Designing a nanobody against an MPN domain-containing protein

The target is an MPN domain-containing protein from Pseudomonadota, and the sequence shown may be only one domain of it. The binder is a nanobody.

Target sequence: MLFIQILPGQYQPAHNDDVIAEATHIYNQYLDRGTSLSSPIEAGKYIKLKLIAYEYEVFMVLFLDNQHRIISCDELFRGTINAANVYPREVVKAALLHNAAAVILAHNHPSGISEASQADISITEKLKSALDLVDITVLDHLVCGSDVYSLKEHGYL

Starting binder sequence: EVQLVESGGGLVQTGGSLRLSCTASGSTFSDLILGWYRQVPGTQYELVAGILDEDIKRYEDSVKGRFTISRDNAKNTLYLQMNSLKPEDTGMYYCAGLDEFTGKKSWGQGTQVTVSS

Predicted starting complex, target first:
């Protein structure tokens, strides 16, 4: 069982320094930009680690360079995530400001349900259309519940 | 549904300039994400330039510094100012717009740009 930052600066005591050291090591590997995130498994590990502490829905975007290295991972929206409150213009703006070549979309379901909803599929289609206009590829959309669900592996991308 | 009509193409000598225009109707122009694409026959379409607003633009590497994309929301018109034109800029230029709320992309009919030696 992983131990989680519940609040800024607060952790549940792990008293298992090896577990915390390994989680920190994995997180730092992805941030070095020397690791390509070209598979759902690698992206899923990174995203699950980032999202594990949130008790509400968060929509994040991983901005990637031409070699699929992480440029930045930004939280862009929070609260109930649906097509009406995810704004393609804001995602395109962030991607252009980062000079991204590709993105991975991600959000969590605090309920633990990992399977993508119709709203998730609709949001993905809208964002793909918007980013395609400016030549930015959507590589995947990952839904993080108890497991990580890849829209690309399930044929939605 | 948005309708897009391009104009301003033509024949120009190497080093010359052209200004392409794309007029939109049938939707709120300011809500569109807009771009210019081009195609040489037998090739795939390539993005020339895209614009979210006047502060947020993207250019294909070979046109940076020579081409300028802009939009005039009061006139429902997208522009592409093309300076220092080269023969490799020859192609059919298309205006494209995306309605960010529906995700629907619309294309114009294209305007031919021919750059001679």
């Amino acid at each position: 069982m992983l131990f989680i930052q519940i609040l800024p600066g607060q952790y549940q005591p792990a008293h298992n320094d090896d577990v915390i050291a390994e989680a920190t090591h994995i997180y730092n590997q992805y941030l070095d930009r020397g690791t390509s995130l070209s598979s759902p498994i690698e992206a899923g590990k990174y995203i699950k680690l980032k999202l594990i502490a949130y008790e509400y829905e968060v929509f994040m975007v991983l901005f990637l360079d031409n070699q699929h290295r992480i440029i930045s991972c930004d939280e862009l929206f929070r609260g109930t995530i649906n097509a009406a409150n995810v704004y393609p213009r804001e995602v395109v703006k962030a991607a252009l400001l980062h000079n991204a070549a590709a993105v991975i979309l991600a959000h969590n379901h605090p309920s633990g349900i990992s399977e993508a909803s119709q709203a998730d599929i609709s949001i993905t289609e809208k964002l793909k259309s918007a980013l395609d206009l400016v030549d930015i590829t959507v590589l995947d959309h990952l839904v993080c519940g108890s497991d990580v669900y890849s829209l690309k592996e399930h044929g939605y991308l | 549904e948005v309708q897009l009509v391009e104009s301003g193409g033509g024949l120009v000598q190497t080093g010359g300039s052209l200004r392409l225009s794309c007029t939109a109707s049938g939707s709120t122009f300011s809500d569109l994400i807009l771009g210019w694409y081009r195609q040489v026959p037998g090739t795939q379409y390539e993005l020339v330039a895209g614009i979210l607003d006047e502060d947020i633009k993207r250019y294909e590497d070979s046109v940076k510094g020579r081409f300028t994309i802009s939009r005039d929301n009061a006139k429902n018109t997208l522009y592409l100012q093309m300076n220092s034109l080269k023969p490799e800029d020859t192609g059919m230029y298309y205006c494209a717009g995306l309605d960010e709320f529906t995700g629907k992309k619309s294309w114009g009919q294209g305007t031919q740009v021919t750059v001679s030696s």

Residues are numbered sequentially along each chain, not by an antibody scheme. The structures and the changes in binding were all computed by a model; nothing was measured in the lab.

The site lies mostly on target helices. One stretch offers R89, V92, K93, L96 and L97, and another offers K126, S129, A130, D132, L133 and V134. Nearby loops add N99, A100, D135 and I136. It is a greasy surface edged with positive charge.

In the starting binder, I33 in CDR1 rested on target V92 and L133. In CDR2, L52 lay against R89 and K93 and made a backbone hydrogen bond to R89, I56 covered K93, L96 and L97, and the side chain of R58 hydrogen-bonded to the backbone of A100 and V134. In CDR3, L98 sat on S129 and A130, and E100 formed a salt bridge with R89. Each design below altered the working design, meaning the best one so far.

1. The first design carried the replacement G103->S, in CDR3. Predicted affinity was higher, so it became the working design. Glycine has no side chain and had only grazed target S129. Serine grazed both K126 and S129, while K105 of the binder lost its packing against L133. The small polar side chain probably helped by giving this position something to offer K126.

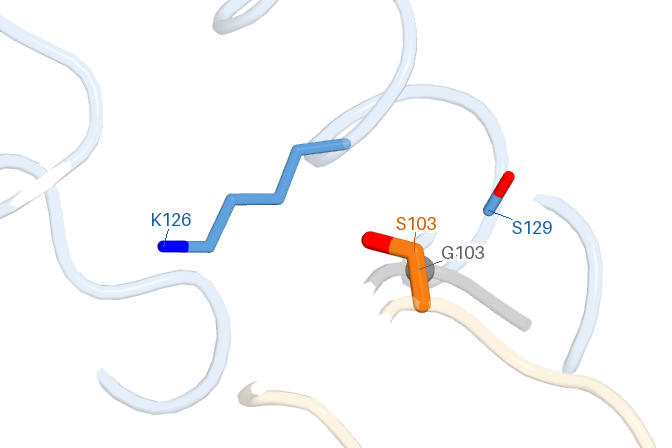
G103->S near target residues K126 and S129, with the old side chain in gray, the new one in orange and the target in blue. Throughout, dashed lines are the polar contacts of just the one model drawn; the text counts only contacts that most of the models share.

2. The next design changed the same position again, S103->M. Predicted affinity increased, and this design was carried forward. Methionine packed against target K126, which serine had only brushed. Elsewhere, the backbone hydrogen bond from D31 to R89 and the contact of E100 with P88 disappeared. A likely reason for the gain is that a long, flexible, greasy side chain can lie along the carbon chain of a lysine.

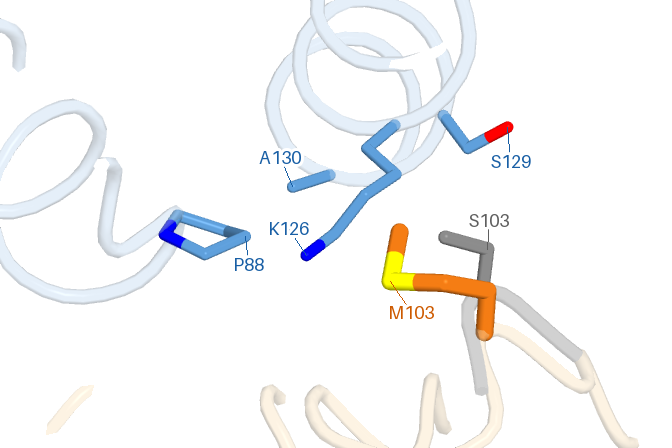
S103->M, shown with target residues P88, K126, S129 and A130.

3. In CDR1, the replacement was I33->L. It was expected to hurt, and the working design stayed as it was. Isoleucine had packed on target L133, whereas leucine packed on A130 instead. The two side chains are equally greasy and the same size, so the difference probably lay in shape and not in polarity.

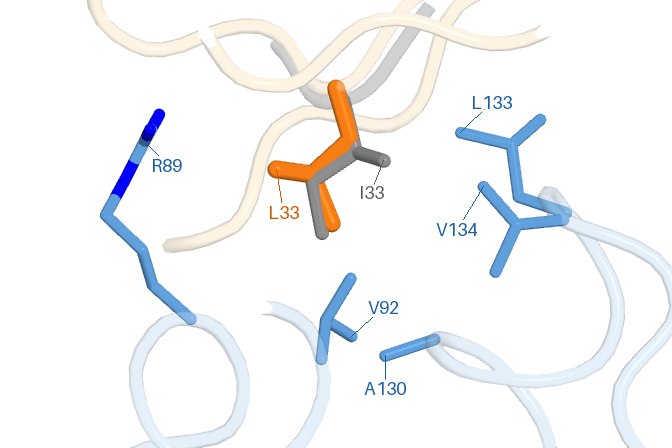
I33->L, shown with target residues R89, V92, A130, L133 and V134.

4. This design joined L52->P in CDR2 with L98->F in CDR3. Predicted affinity decreased, and the pair was dropped. P52 kept the backbone hydrogen bond to target R89 and packed on V92, K93 and L96, while F98 still covered A130 and added S129. D53 even gained a salt bridge with K93. R58, however, lost its hydrogen bond to the backbone of V134, which may be part of the cost. The contacts do not settle which replacement was to blame.

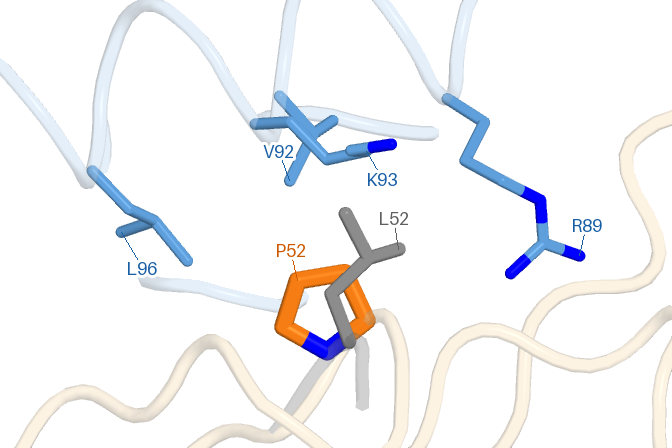
L52->P, shown with target residues R89, V92, K93 and L96.

5. Two CDR2 positions changed together here, L52->D + I56->D. Predicted affinity was far lower, and the working design was kept. Leucine and isoleucine had covered R89, K93, L96 and L97 of the target. With two acids, the binder was modelled in a different place, where D52 paired with K45 and D56 sat near the like charge of E42. Acids are poor substitutes for greasy side chains over leucines, which probably cost the original position its hold.

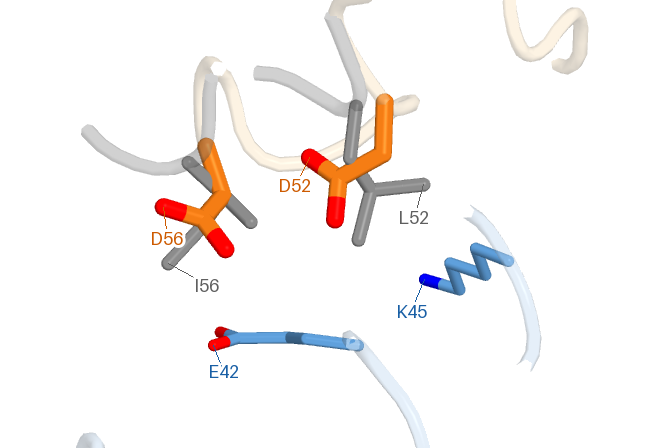
L52->D + I56->D near target residues E42 and K45, with the old binder laid onto the new pose.

6. The replacements were L52->G in CDR2 and G97->W in CDR3. Together they were expected to hurt badly, and the working design did not change. L52 had packed on target R89 and K93, and G97 had only skimmed L133. The model could not place this variant with confidence, so its new contacts cannot be read. Glycine removes a greasy side chain and tryptophan adds a very large one; either could be responsible.

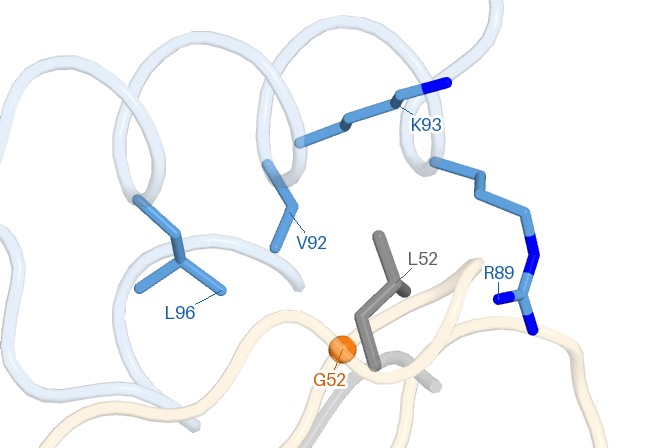
L52->G near target residues R89, V92, K93 and L96, with the variant laid onto the earlier design's pose.

7. Here L52->E was paired with K105->V in CDR3. Predicted affinity fell steeply, and the pair was not kept. The working design had L52 on target R89 and K93, and K105 lightly touching S129, D132 and L133. Again the model gave no reliable placement. Glutamate might look suited to two positive neighbors, but its charge probably did not make up for the lost greasy surface. The part played by K105->V is unknown.

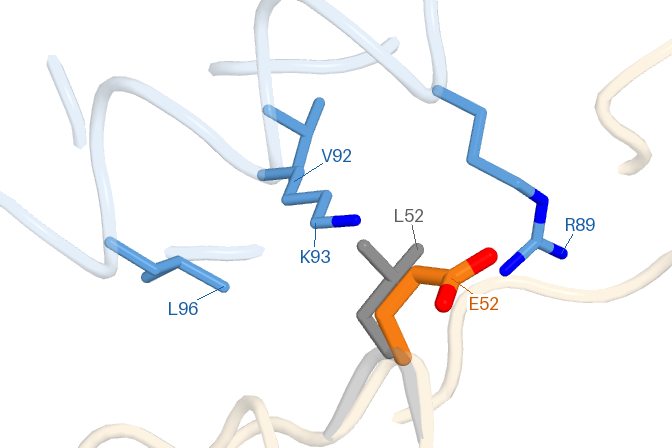
L52->E near target residues R89, V92, K93 and L96, with the variant laid onto the earlier design's pose.

8. Two CDR3 positions changed, G97->S + K105->Q. Predicted affinity was lower, so neither was carried forward. S97 kept the same faint contact with target L133 that glycine had. Q105 also kept its touch on L133 but lost those on S129 and D132. Lysine is positive and D132 negative, so giving up that charge may have contributed, though the two replacements were not separated.

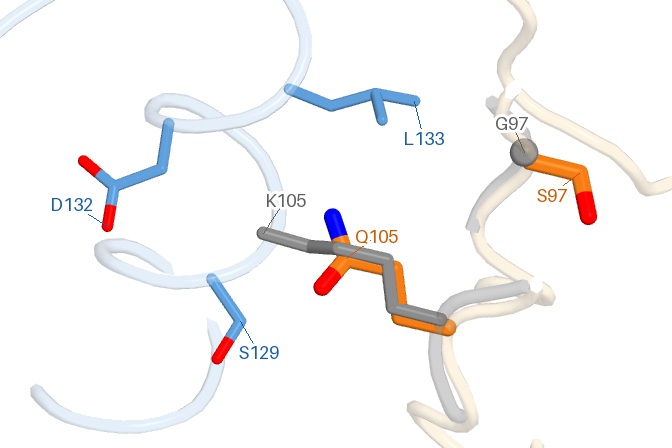
G97->S + K105->Q, shown with target residues S129, D132 and L133.

9. The single replacement D55->I was made in CDR2. It was expected to hurt, and the working design stood. Neither the aspartate nor the isoleucine held a lasting contact with the target, so the contacts do not explain the result.

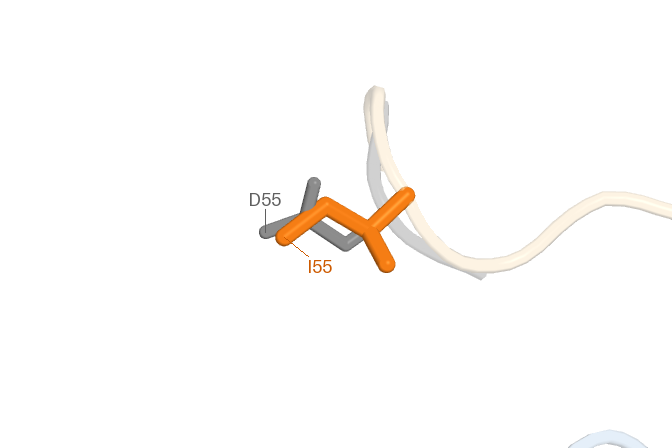
D55->I, with no target residue close enough to be drawn.

10. In CDR3, L98->I was tried alone. Predicted affinity was essentially unchanged, and the working design was kept. Leucine had packed on target A130; isoleucine packed on S129, A130 and L133. Both are greasy and alike in size, which probably explains why the exchange mattered so little.

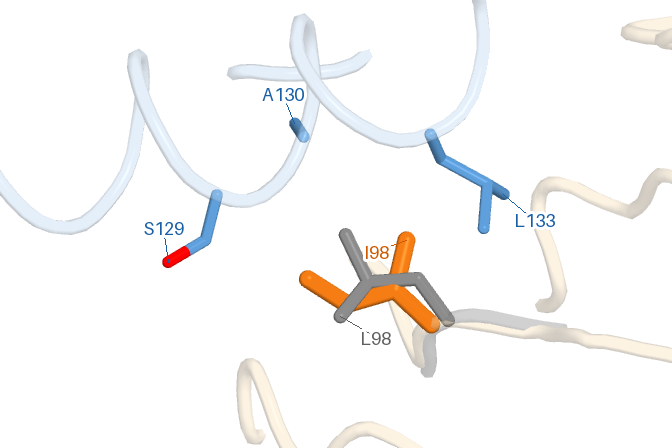
L98->I, shown with target residues S129, A130 and L133.

11. This design combined L32->F in CDR1 with I56->A in CDR2. Predicted affinity was higher, and both replacements entered the working design. F32 touched target R89 as lightly as leucine had. A56 kept only L96, giving up K93 and L97. Meanwhile I33 gained A130, and D53 formed a salt bridge with K93. That pairing of opposite charges may have repaid the lost greasy contact, but the credit cannot be divided between the two replacements.

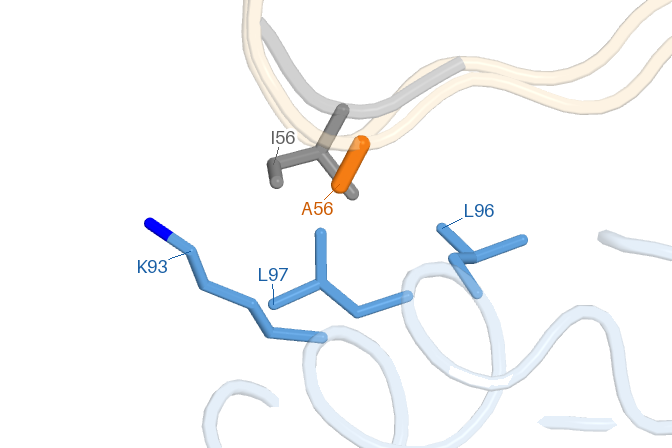
I56->A, shown with target residues K93, L96 and L97.

12. The replacements I33->L and L98->I were made together. Predicted affinity barely moved, and the working design stayed. L33 held target V92, A130 and L133 and added V134, while I98 exchanged S129 for L133. F32 gained packing on P88 and R89, but the backbone hydrogen bond from S30 to R89 was lost, as were the packing of L52 on R89 and of R58 on L96. Swapping like for like among greasy side chains probably kept the balance even. Leucine at position 33 was therefore not costly in every setting.

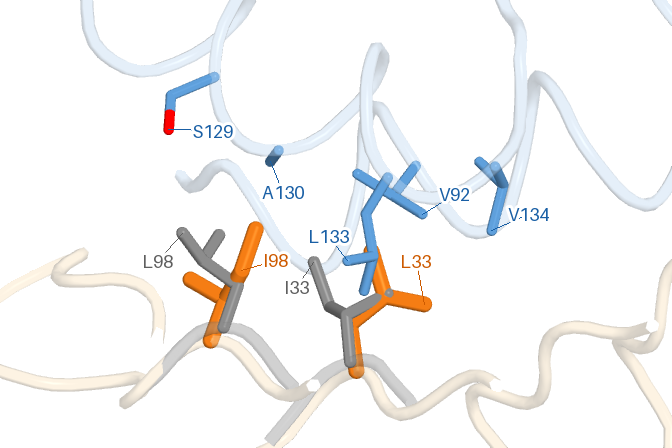
I33->L + L98->I, shown with target residues V92, S129, A130, L133 and V134.

13. This design paired D53->E in CDR2 with G97->D in CDR3. Predicted affinity was far lower, and the pair was set aside. E53 reached both R89 and K93 of the target with salt bridges, where D53 had reached only K93. D97 held no steady contact, while the S30 backbone hydrogen bond to R89 and the packing of E100 on R89 were lost. A charged side chain beside greasy L133 is a plausible burden, but the pair leaves this open.

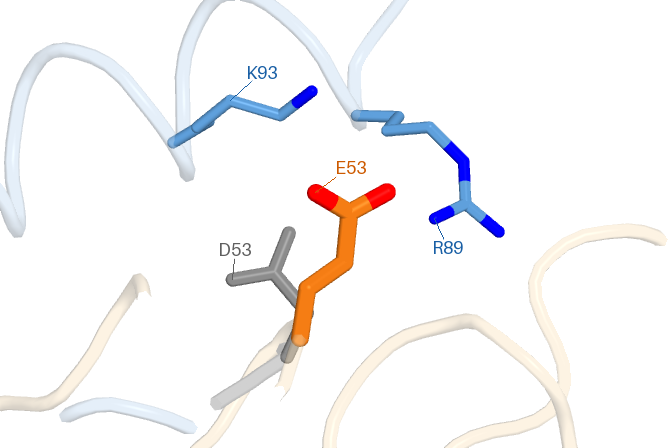
D53->E, shown with target residues R89 and K93.

14. Position 97 was changed alone, G97->V. Predicted affinity decreased, and glycine stayed in the working design. The light touch on target L133 vanished, although Y37 gained packing on that residue. Valine is greasy, so polarity is an unlikely culprit; added bulk is the likelier one.

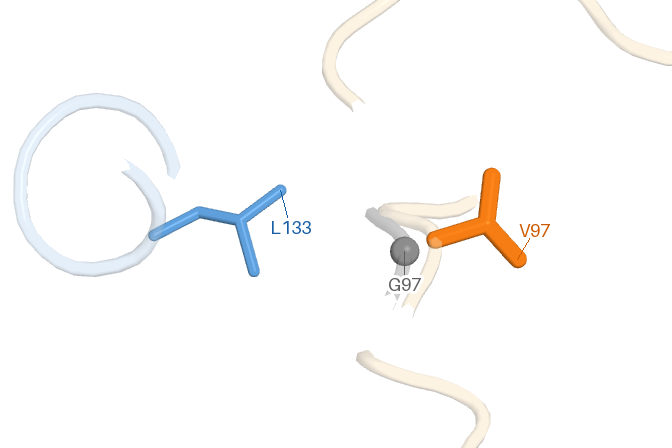
G97->V, shown with target residue L133.

15. In CDR1, the replacement was S30->E. It was expected neither to help nor to hurt, and serine was retained. Residue 30 hydrogen-bonds to target R89 through its own backbone, and that bond survived. Since the side chain is not what makes it, changing the side chain probably had little to disturb.

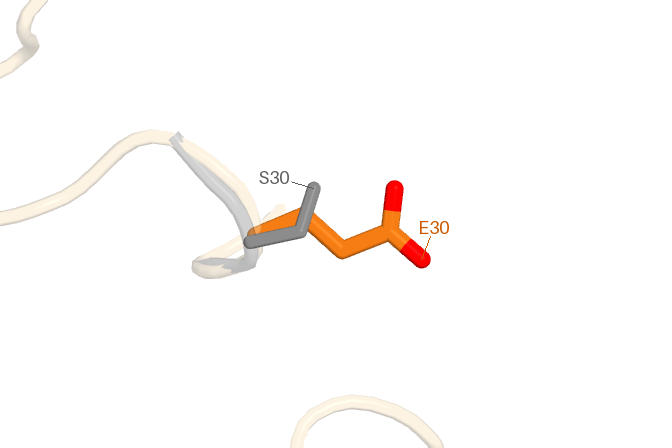
S30->E, with no target residue close enough to be drawn.

16. L98->I was tried alone once more, now with F32 and A56 present. Predicted affinity again held level, and the working design was unchanged. Isoleucine kept leucine's contacts with target S129 and A130 and added L133. The similar size and greasiness of the two side chains probably account for this.

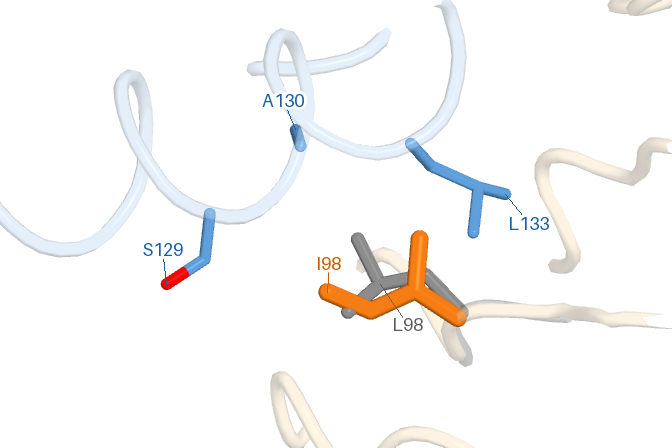
L98->I in the later working design, shown with target residues S129, A130 and L133.

17. The replacements I33->Y in CDR1 and D53->Y in CDR2 came together. They were expected to hurt severely, and neither was kept. I33 had nestled against target V92, A130 and L133, and D53 had paired with K93. The model found no dependable placement for the tyrosines. A bulkier ring at 33 or the lost negative charge at 53 could each be the cause.

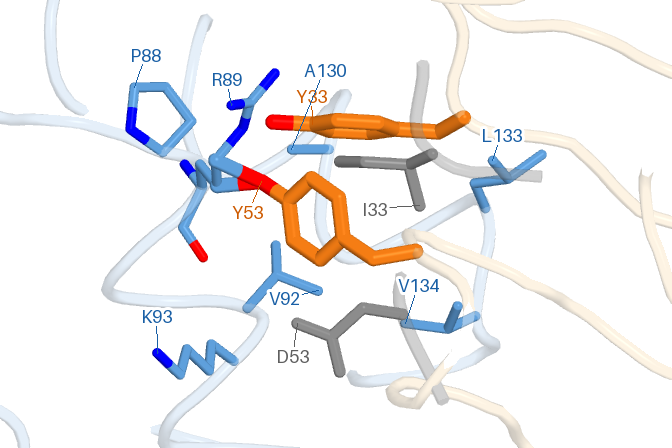
I33->Y + D53->Y, shown with target residues P88, R89, V92, K93, A130, L133 and V134.

18. The next design held D53->E + D55->N, both in CDR2. Predicted affinity was about the same, and the working design remained. E53 formed salt bridges with target R89 and K93 and also packed on K93, while N55 touched L97 as faintly as D55 had. Glutamate keeps the negative charge, which probably explains why it was tolerated. This makes D53->E a less likely culprit in design 13, without proving the case against G97->D.

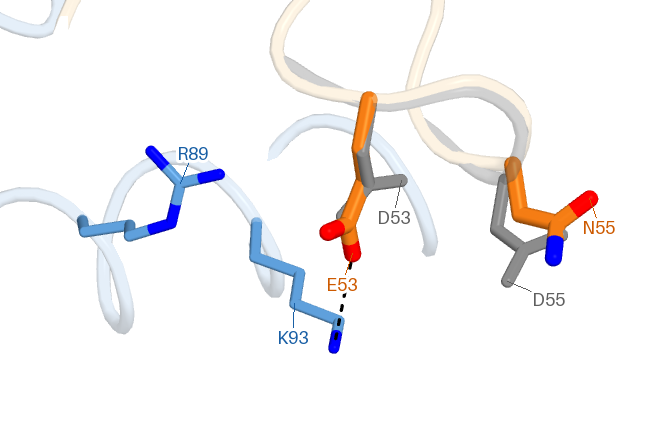
D53->E + D55->N, shown with target residues R89 and K93.

The best design overall was the one from design 11, which differs from the start by L32->F, I56->A and G103->M. Its predicted affinity was far higher than the starting binder's, and the model placed its interface with confidence.

Final binder sequence: EVQLVESGGGLVQTGGSLRLSCTASGSTFSDFILGWYRQVPGTQYELVAGILDEDAKRYEDSVKGRFTISRDNAKNTLYLQMNSLKPEDTGMYYCAGLDEFTMKKSWGQGTQVTVSS

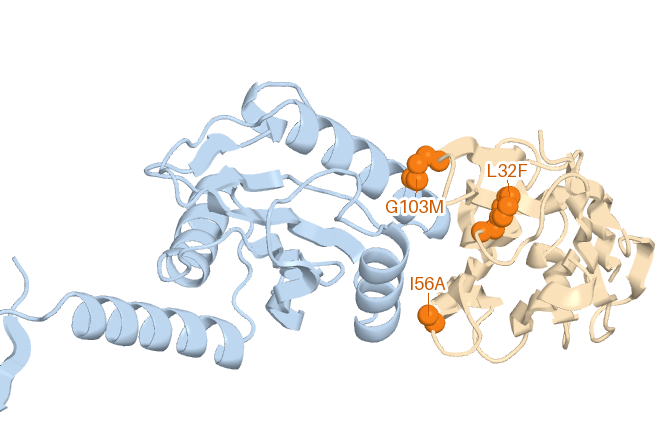
The whole final complex, with the target in pale blue, the binder in pale orange and the side chains that differ from the start as orange spheres.

What this target wants from a binder

The predictions favor a greasy center with charges placed around it. Position 33 suits an aliphatic side chain against target V92, A130 and L133; isoleucine was the safer choice, and leucine's effect depended on its surroundings. Position 98 accepts leucine or isoleucine over S129 and A130. Leucine at 52 fits R89, V92 and K93. Proline, glycine and both acids there all accompanied losses, though always alongside another replacement.

Around that center, an acid at 53 suits K93, and E100 pairs with R89. Methionine at 103 suits K126 better than serine or glycine. Alanine at 56 worked alongside phenylalanine at 32, but neither was tested alone. Y37 and R58 reach the target's backbone through their side chains; they were never varied, so their importance is inferred from contacts only.

The predictions advise against adding any side chain at 97, where valine alone was unfavorable and serine, aspartate and tryptophan each appeared in a losing pair. They also speak against isoleucine at 55, for reasons the contacts do not show. Replacing K105 looks risky, but it was never tested by itself.